User: An arginine near the end of my target, a bacterial RelE/ParE family toxin of a type II toxin-antitoxin system, sits beside an acidic helix and draws several hydrogen bonds from an antibody Fv.

Target: MSYNVIVSELARLDIEDAIEWYSAKQKGLGQKFLYTVKDCLKLLVINPLAYSKVYKEIRRVLTKKFSYALFYKIDRQEKLVTVYTVLHTSRNPELIGKRYNRFTE

Starting Fv: VH: QVQLVQSGAELKKPGSSVKVSCKASGYSLDINSVNWVKQAPGQGLEWIGRISAALGYTHYNQDFKDKATLTVDKSTNTAYMELSSLRSEDTAVYYCARNQNHSLSDWGQGTLVTVSS VL: DIQMTQSPSTLSASVGDRVTITCKASENIGDYASWYQQKPGKAPKLLIYGASTLHTGVPSRFSGSGSGTDFTLTISSLQPDDFATYYCGQVNDKGYTFGQGTKVEVK

Folding the sequences together gives this model.
């Protein structure tokens, strides 16, 4: 029923960069961002198919309060979701393709 | 401004251990990570591992998993690397470094560890 | 493990020269390439991240290009301060790896 969700090392580094940026804006804001990311991960455990594809088989789920998205791939046979990058929604769309090509190879 | 200040040079005998410190200022180790890099004399750069207190993980280069132990003391904002069972091949300068933008953006000054009998 | 292979290993150049150093990754690394400068007795210094983005405070004569497996660091007009060893680097799910270095020395 539920999926196993893993966060790639590259996505971990994306989250870390975002946490640092928000922490510099306001005390505690980085931690709030982290909790929002964790909430998205819980949604992916339950139903990763609920969110739209945005590039080939890559899907996107948006964070609620922080203009960031988690980009992920589903392996239905293994019941596995892999989050390969976490990006601010204002980032260049070409970056999604560049990151995807690295992730699939 | 980000600054990483490392402990001083160490002269050690084979078989002993050493603990190198890296005190961070300008950013917090309880929300970001620290990386460690080895540079043997006249050689290039070799990544040892990363520790992230915020994300709750430590990731070692497989070549160092039985050699290095990484820890963080949040109260002093200081990272540590302990090298065990020292051998002459462990003689090197060891750097701590912060990740930013998937790159090592800020580096400590380095700590020379010399292992000799 | 990803291997990063730099060429050349050593490069002799004069002030004012255009210098090009290449780095080839053994696998597609997208745009996760970085470039570092290191002088004797000093820590490495980040020059370029994301293959082509200049790190804060780095002079504009430095530039980076490439994606996938082939990357280039260019110094448009070599200055006396640029004689150093240069490393490319990358990060993936197994951590950071670096090229073997390119020493840029006085001709």

Advisor: That is Arg102. Target residues are unprefixed, while H: and L: mark the antibody's heavy and light chains, each numbered sequentially. All structures and binding effects here are computed predictions, not experimental measurements.

User: In CDR-L1, L:Asp31 forms a salt bridge with Arg99. Give me a call on aspartate 31 to tryptophan: keep, cut, or indifferent?

Advisor: Indifferent; predicted binding is flat, so the starting design remains the baseline. The indole rests against Leu95, perhaps making up for the lost charge pair.

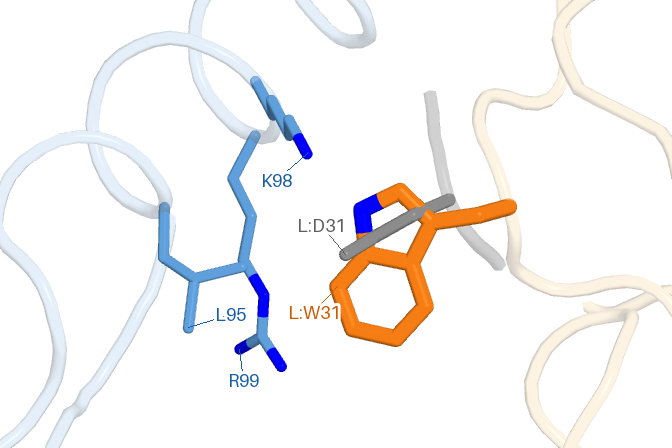
L:aspartate 31 to tryptophan (old side chain gray, new orange) near Leu95, Lys98 and Arg99 (blue). Here and below, any dashes link polar atoms that lie close in one sampled model; the text goes by what most predictions agree on, which may be fewer bonds.

User: L:Ile29 touches Arg102, while L:Tyr32 contacts Leu10, Arg99 and Arg102 and hydrogen-bonds to Arg99. Would isoleucine 29 to valine with tyrosine 32 to phenylalanine lose grip?

Advisor: No, the modelled grip tightens, and this mutant becomes the baseline. L:Val29 keeps a backbone hydrogen bond to Arg102, and L:Phe32 lies against both arginines. The hydroxyl seems dispensable, though these contacts do not explain the gain.

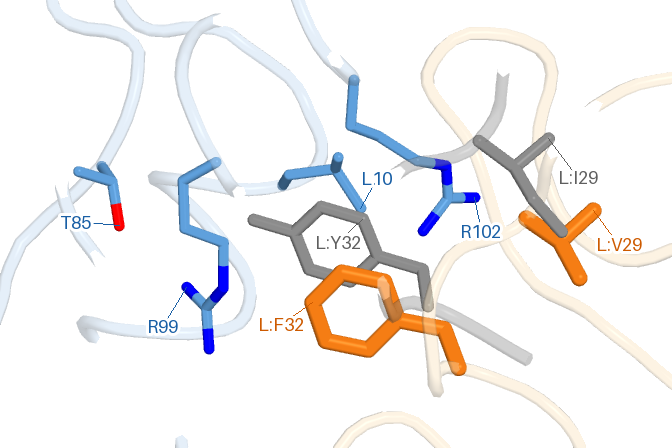
L:tyrosine 32 to phenylalanine and L:isoleucine 29 to valine, with Leu10, Arg99 and Arg102.

User: H:Tyr57 in CDR-H2 leans on Arg12, and H:Gln100 in CDR-H3 grazes Asp17 and Glu20. Does tyrosine 57 to arginine with glutamine 100 to arginine improve recognition?

Advisor: No; predicted recognition is unaffected. H:Arg57 gains a salt bridge to Glu9 but approaches the positive Arg12, so the effects may cancel. H:Arg100 stays peripheral.

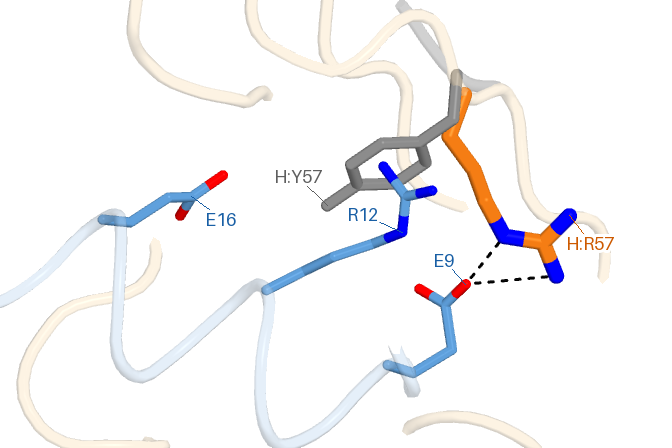
H:tyrosine 57 to arginine, with Glu9, Arg12 and Glu16.

User: The L:Val29 backbone holds Arg102, and L:Asn92 in CDR-L3 skims Glu9, Leu10 and Arg102. Evaluate valine 29 to isoleucine with asparagine 92 to serine: better, worse, or equivalent?

Advisor: Equivalent, by prediction. Isoleucine restores packing against Arg102, and serine makes little contact. Either branched residue probably serves at L:29 because the hydrogen bond uses the backbone.

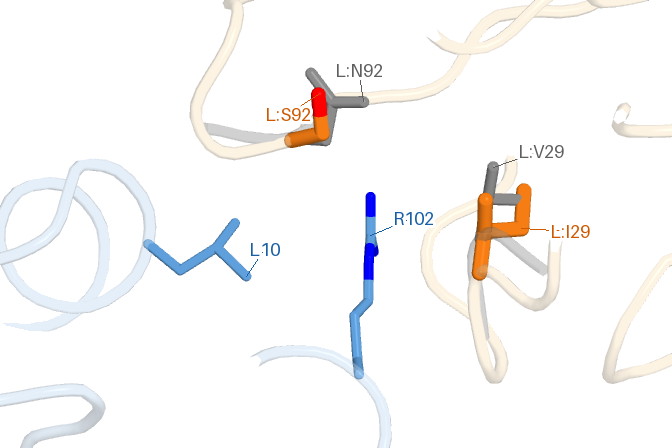
L:asparagine 92 to serine and L:valine 29 to isoleucine, with Leu10 and Arg102.

User: H:His102 in CDR-H3 touches Leu10 and Leu13 and hydrogen-bonds to Asp14. Is histidine 102 to phenylalanine predicted to improve on the baseline?

Advisor: No, it is a predicted step backward. Phenylalanine touches all three but cannot hydrogen-bond, likely leaving the Asp14 carboxylate short of a partner.

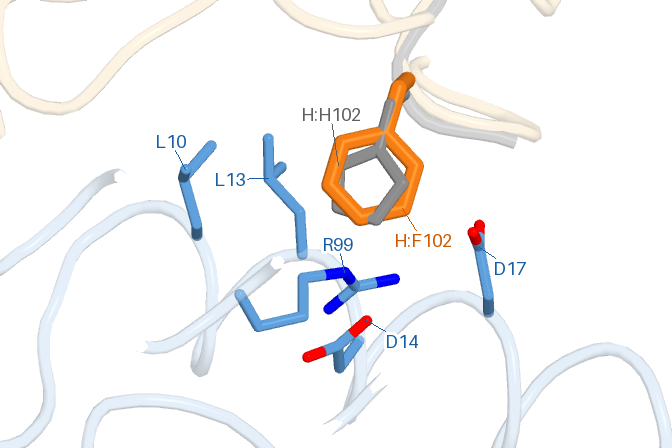
H:histidine 102 to phenylalanine, with Leu10, Leu13 and Asp14.

User: H:Asn32 in CDR-H1 brushes Glu16, Ile19 and Glu20, and H:Tyr57 meets Arg12. Does asparagine 32 to alanine with tyrosine 57 to phenylalanine give the target a stronger partner?

Advisor: No, an equivalent one in the model. Alanine contacts Glu20 and phenylalanine still meets Arg12, suggesting that the ring suffices there.

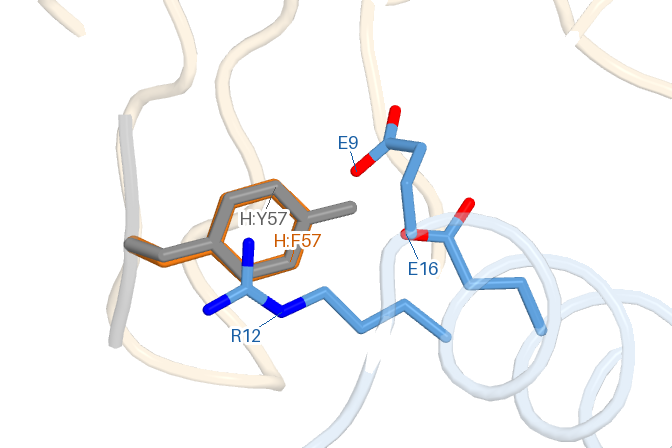
H:tyrosine 57 to phenylalanine, with Glu9, Arg12 and Glu16.

User: L:Asp93 in CDR-L3 touches Glu9 and hydrogen-bonds to its backbone. Aspartate 93 to tyrosine: keep, cut, or indifferent?

Advisor: Cut; predicted binding worsens. Tyrosine only grazes Glu9 and Leu10. Backbone NH groups exposed at the start of a helix suit a carboxylate, which the bulky ring apparently cannot replace.

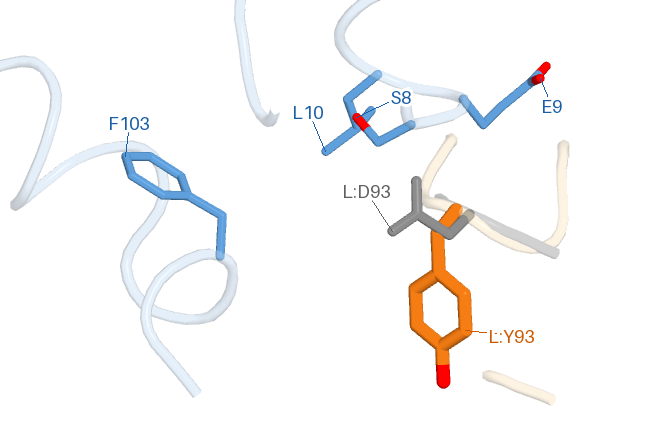
L:aspartate 93 to tyrosine, with Ser8, Glu9, Leu10 and Phe103.

User: At that same Glu9 contact, would L:aspartate 93 to glutamate lose grip?

Advisor: No, the computed grip tightens, making this the baseline. L:Glu93 hydrogen-bonds to Ser8 and the backbones of Glu9 and Leu10, and touches Phe103. The extra methylene probably lets the carboxylate cap the helix more fully.

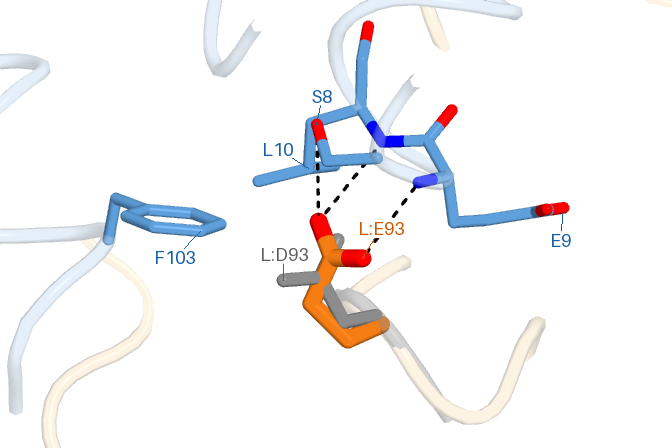
L:aspartate 93 to glutamate, with Ser8, Glu9, Leu10 and Phe103.

User: The H:Asn101 backbone hydrogen-bonds to Asp17, while H:His102 now bonds to Asp14 and Asp17 and touches Leu13. Does asparagine 101 to aspartate with histidine 102 to asparagine improve recognition?

Advisor: No, predicted recognition worsens. H:Asp101 keeps the backbone bond but puts negative charge beside Asp17, and H:Asn102 loses histidine's hydrogen bonds. Either could be responsible.

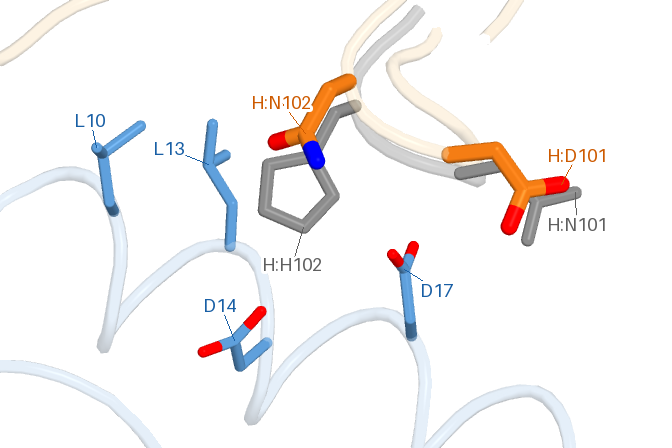
H:histidine 102 to asparagine and H:asparagine 101 to aspartate, with Leu13, Asp14 and Asp17.

User: In CDR-H2, H:Arg50 forms salt bridges with Glu9 and Glu16, and H:Leu55 nestles against Arg12, Ile15 and Leu34. Evaluate arginine 50 to glutamate with leucine 55 to serine.

Advisor: A far worse binder, by prediction. The model cannot place this mutant reliably, so its contacts are unknown. Charge reversal beside two glutamates and lost hydrophobic packing are both plausible causes.

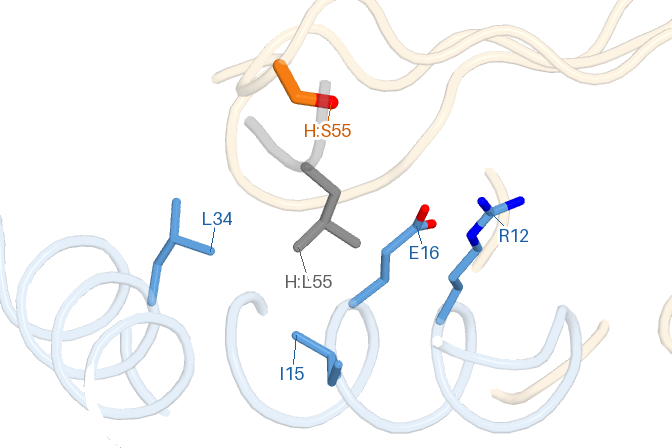
H:leucine 55 to serine, overlaid on the baseline's pose, with Arg12, Ile15 and Leu34.

User: H:Val34 in CDR-H1 has no lasting target contact, and H:Asn101 has its backbone bond to Asp17. Is valine 34 to threonine with asparagine 101 to lysine an improvement?

Advisor: Yes, a predicted improvement, and both join the baseline. H:Lys101 keeps that bond, the H:Ser33 backbone gains one to Glu16, and H:Ile31 shifts from Ile19 to Glu20 and Ser23. Lysine may complement the acidic helix, though no salt bridge appears, or threonine may adjust CDR-H1; their effects cannot be separated.

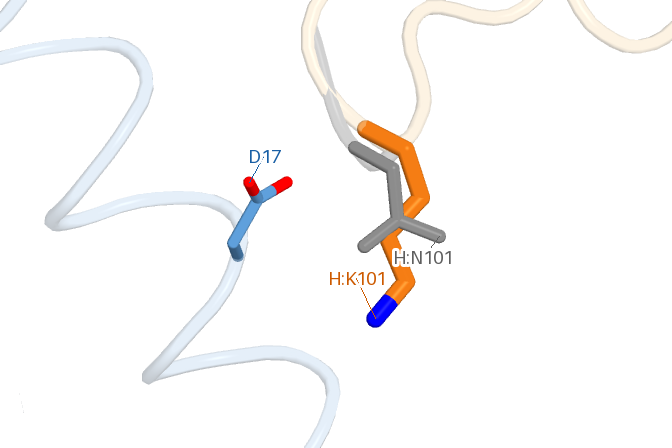
H:asparagine 101 to lysine, with Asp17.

User: H:Ile31 touches Glu20 and Ser23, and L:Glu93 caps the helix at Glu9 and Leu10. Does isoleucine 31 to methionine with glutamate 93 to aspartate make a stronger partner?

Advisor: No, a far weaker one is expected. Methionine contacts Ile19, Gly30 and Gln31 instead, and aspartate misses the Leu10 backbone. Undoing the earlier glutamate substitution likely contributes, but methionine's share is unknown.

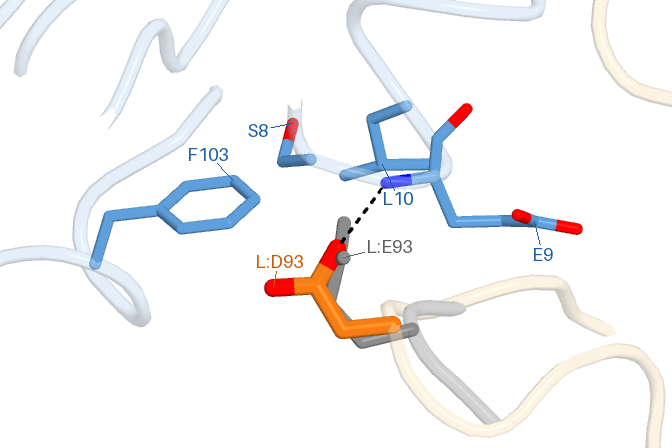
L:glutamate 93 to aspartate, with Ser8, Glu9, Leu10 and Phe103.

User: H:Ser33 hydrogen-bonds to Glu16 through side chain and backbone, and the L:Val29 backbone holds Arg102. Serine 33 to aspartate with valine 29 to histidine: keep, cut, or indifferent?

Advisor: Cut; predicted binding worsens sharply. Aspartate faces Glu16 with like charge, and Arg102 loses its bonds to the backbone at L:28, L:29 and L:91. Both disruptions could matter.

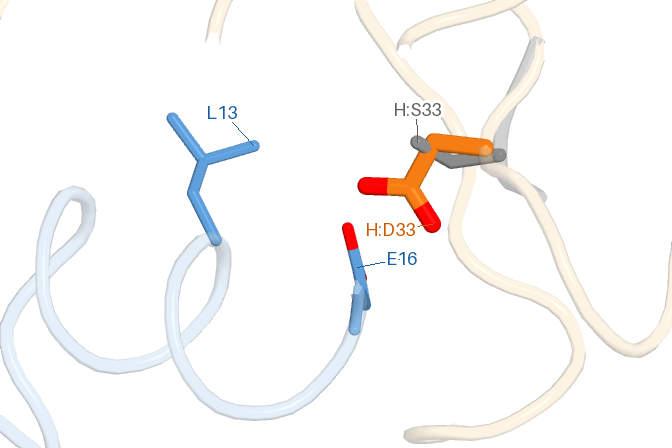
H:serine 33 to aspartate, with Leu13 and Glu16.

User: H:Arg50 pairs with Glu9 and Glu16, and L:Phe32 now touches Leu10 and Arg99. Would arginine 50 to phenylalanine with phenylalanine 32 to leucine lose grip?

Advisor: Yes, the modelled grip loosens greatly. H:Phe50 hardly reaches Glu9, while L:Leu32 retains both contacts. The lost salt bridges are a likely cause, although neither substitution is tested alone.

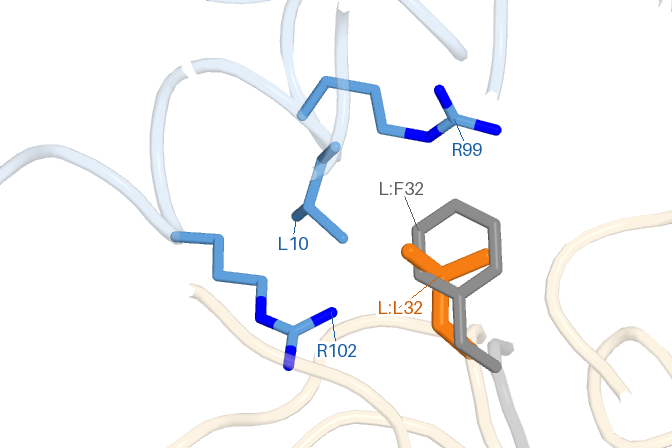
L:phenylalanine 32 to leucine, with Leu10, Arg99 and Arg102.

User: H:Tyr57 rests on Arg12, and L:Glu93 bonds to the Glu9 and Leu10 backbones. Does tyrosine 57 to tryptophan with glutamate 93 to lysine improve recognition?

Advisor: No, predicted recognition is far worse. Tryptophan touches Val7 and Arg12, while lysine leaves the helix for the Glu105 backbone. Losing the acidic cap fits the other L:93 mutants, though tryptophan may contribute.

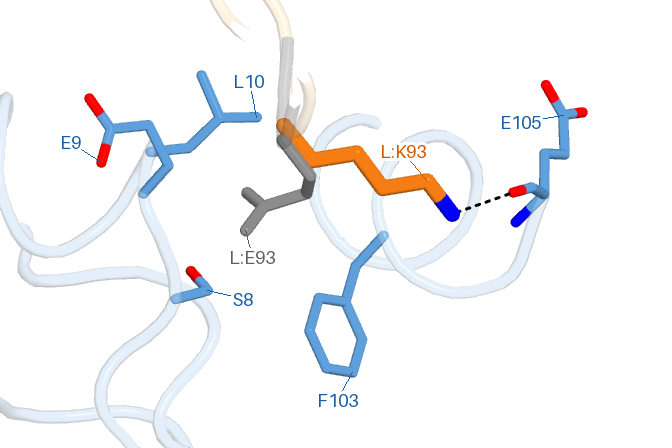
L:glutamate 93 to lysine, with Glu9, Leu10 and Glu105.

User: H:Ile31 lies against Glu20 and Ser23. Evaluate isoleucine 31 to valine: better, worse, or equivalent?

Advisor: Equivalent in the predictions, so isoleucine stays. Valine touches only Glu20, suggesting that the Ser23 contact adds little.

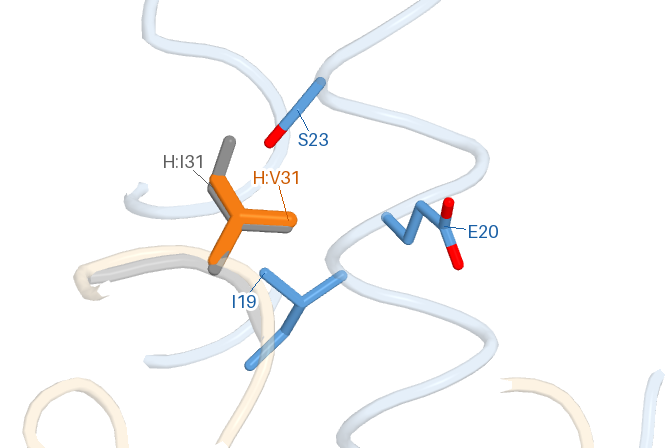
H:isoleucine 31 to valine, with Ile19, Glu20 and Ser23.

User: Which design comes out best?

Advisor: The one carrying H:Thr34, H:Lys101, L:Val29, L:Phe32 and L:Glu93. It is predicted to bind far better than the start, with a confidently modelled interface.

Its sequence: VH: QVQLVQSGAELKKPGSSVKVSCKASGYSLDINSTNWVKQAPGQGLEWIGRISAALGYTHYNQDFKDKATLTVDKSTNTAYMELSSLRSEDTAVYYCARNQKHSLSDWGQGTLVTVSS VL: DIQMTQSPSTLSASVGDRVTITCKASENVGDFASWYQQKPGKAPKLLIYGASTLHTGVPSRFSGSGSGTDFTLTISSLQPDDFATYYCGQVNEKGYTFGQGTKVEVK

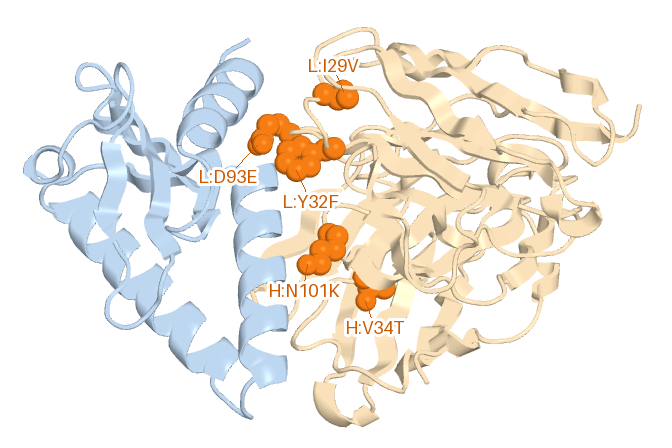
The final complex, with the target pale blue, the binder pale orange and the substituted side chains as orange spheres.

User: What does this target want from a binder?

Advisor: The predictions favor positive charges and hydrogen-bond donors along the acidic helix: H:Arg50 for Glu9 and Glu16, H:Ser33 for Glu16, H:Arg98 for Glu20, and H:His102 for Asp14 and Asp17. The start of that helix prefers an acid at L:93, with glutamate ahead of aspartate. Single substitutions back the choices at L:93 and H:102; the others rest on paired changes or contacts alone.

They also favor light-chain backbone groups around Arg102, supported by valine or isoleucine at L:29, along with phenylalanine at L:32, leucine at H:55 and a branched hydrophobe at H:31. H:57 appears tolerant. They argue against acids at H:33, H:50 or H:101, and against trading the polar anchors at H:50, H:102 or L:93 for hydrophobic rings.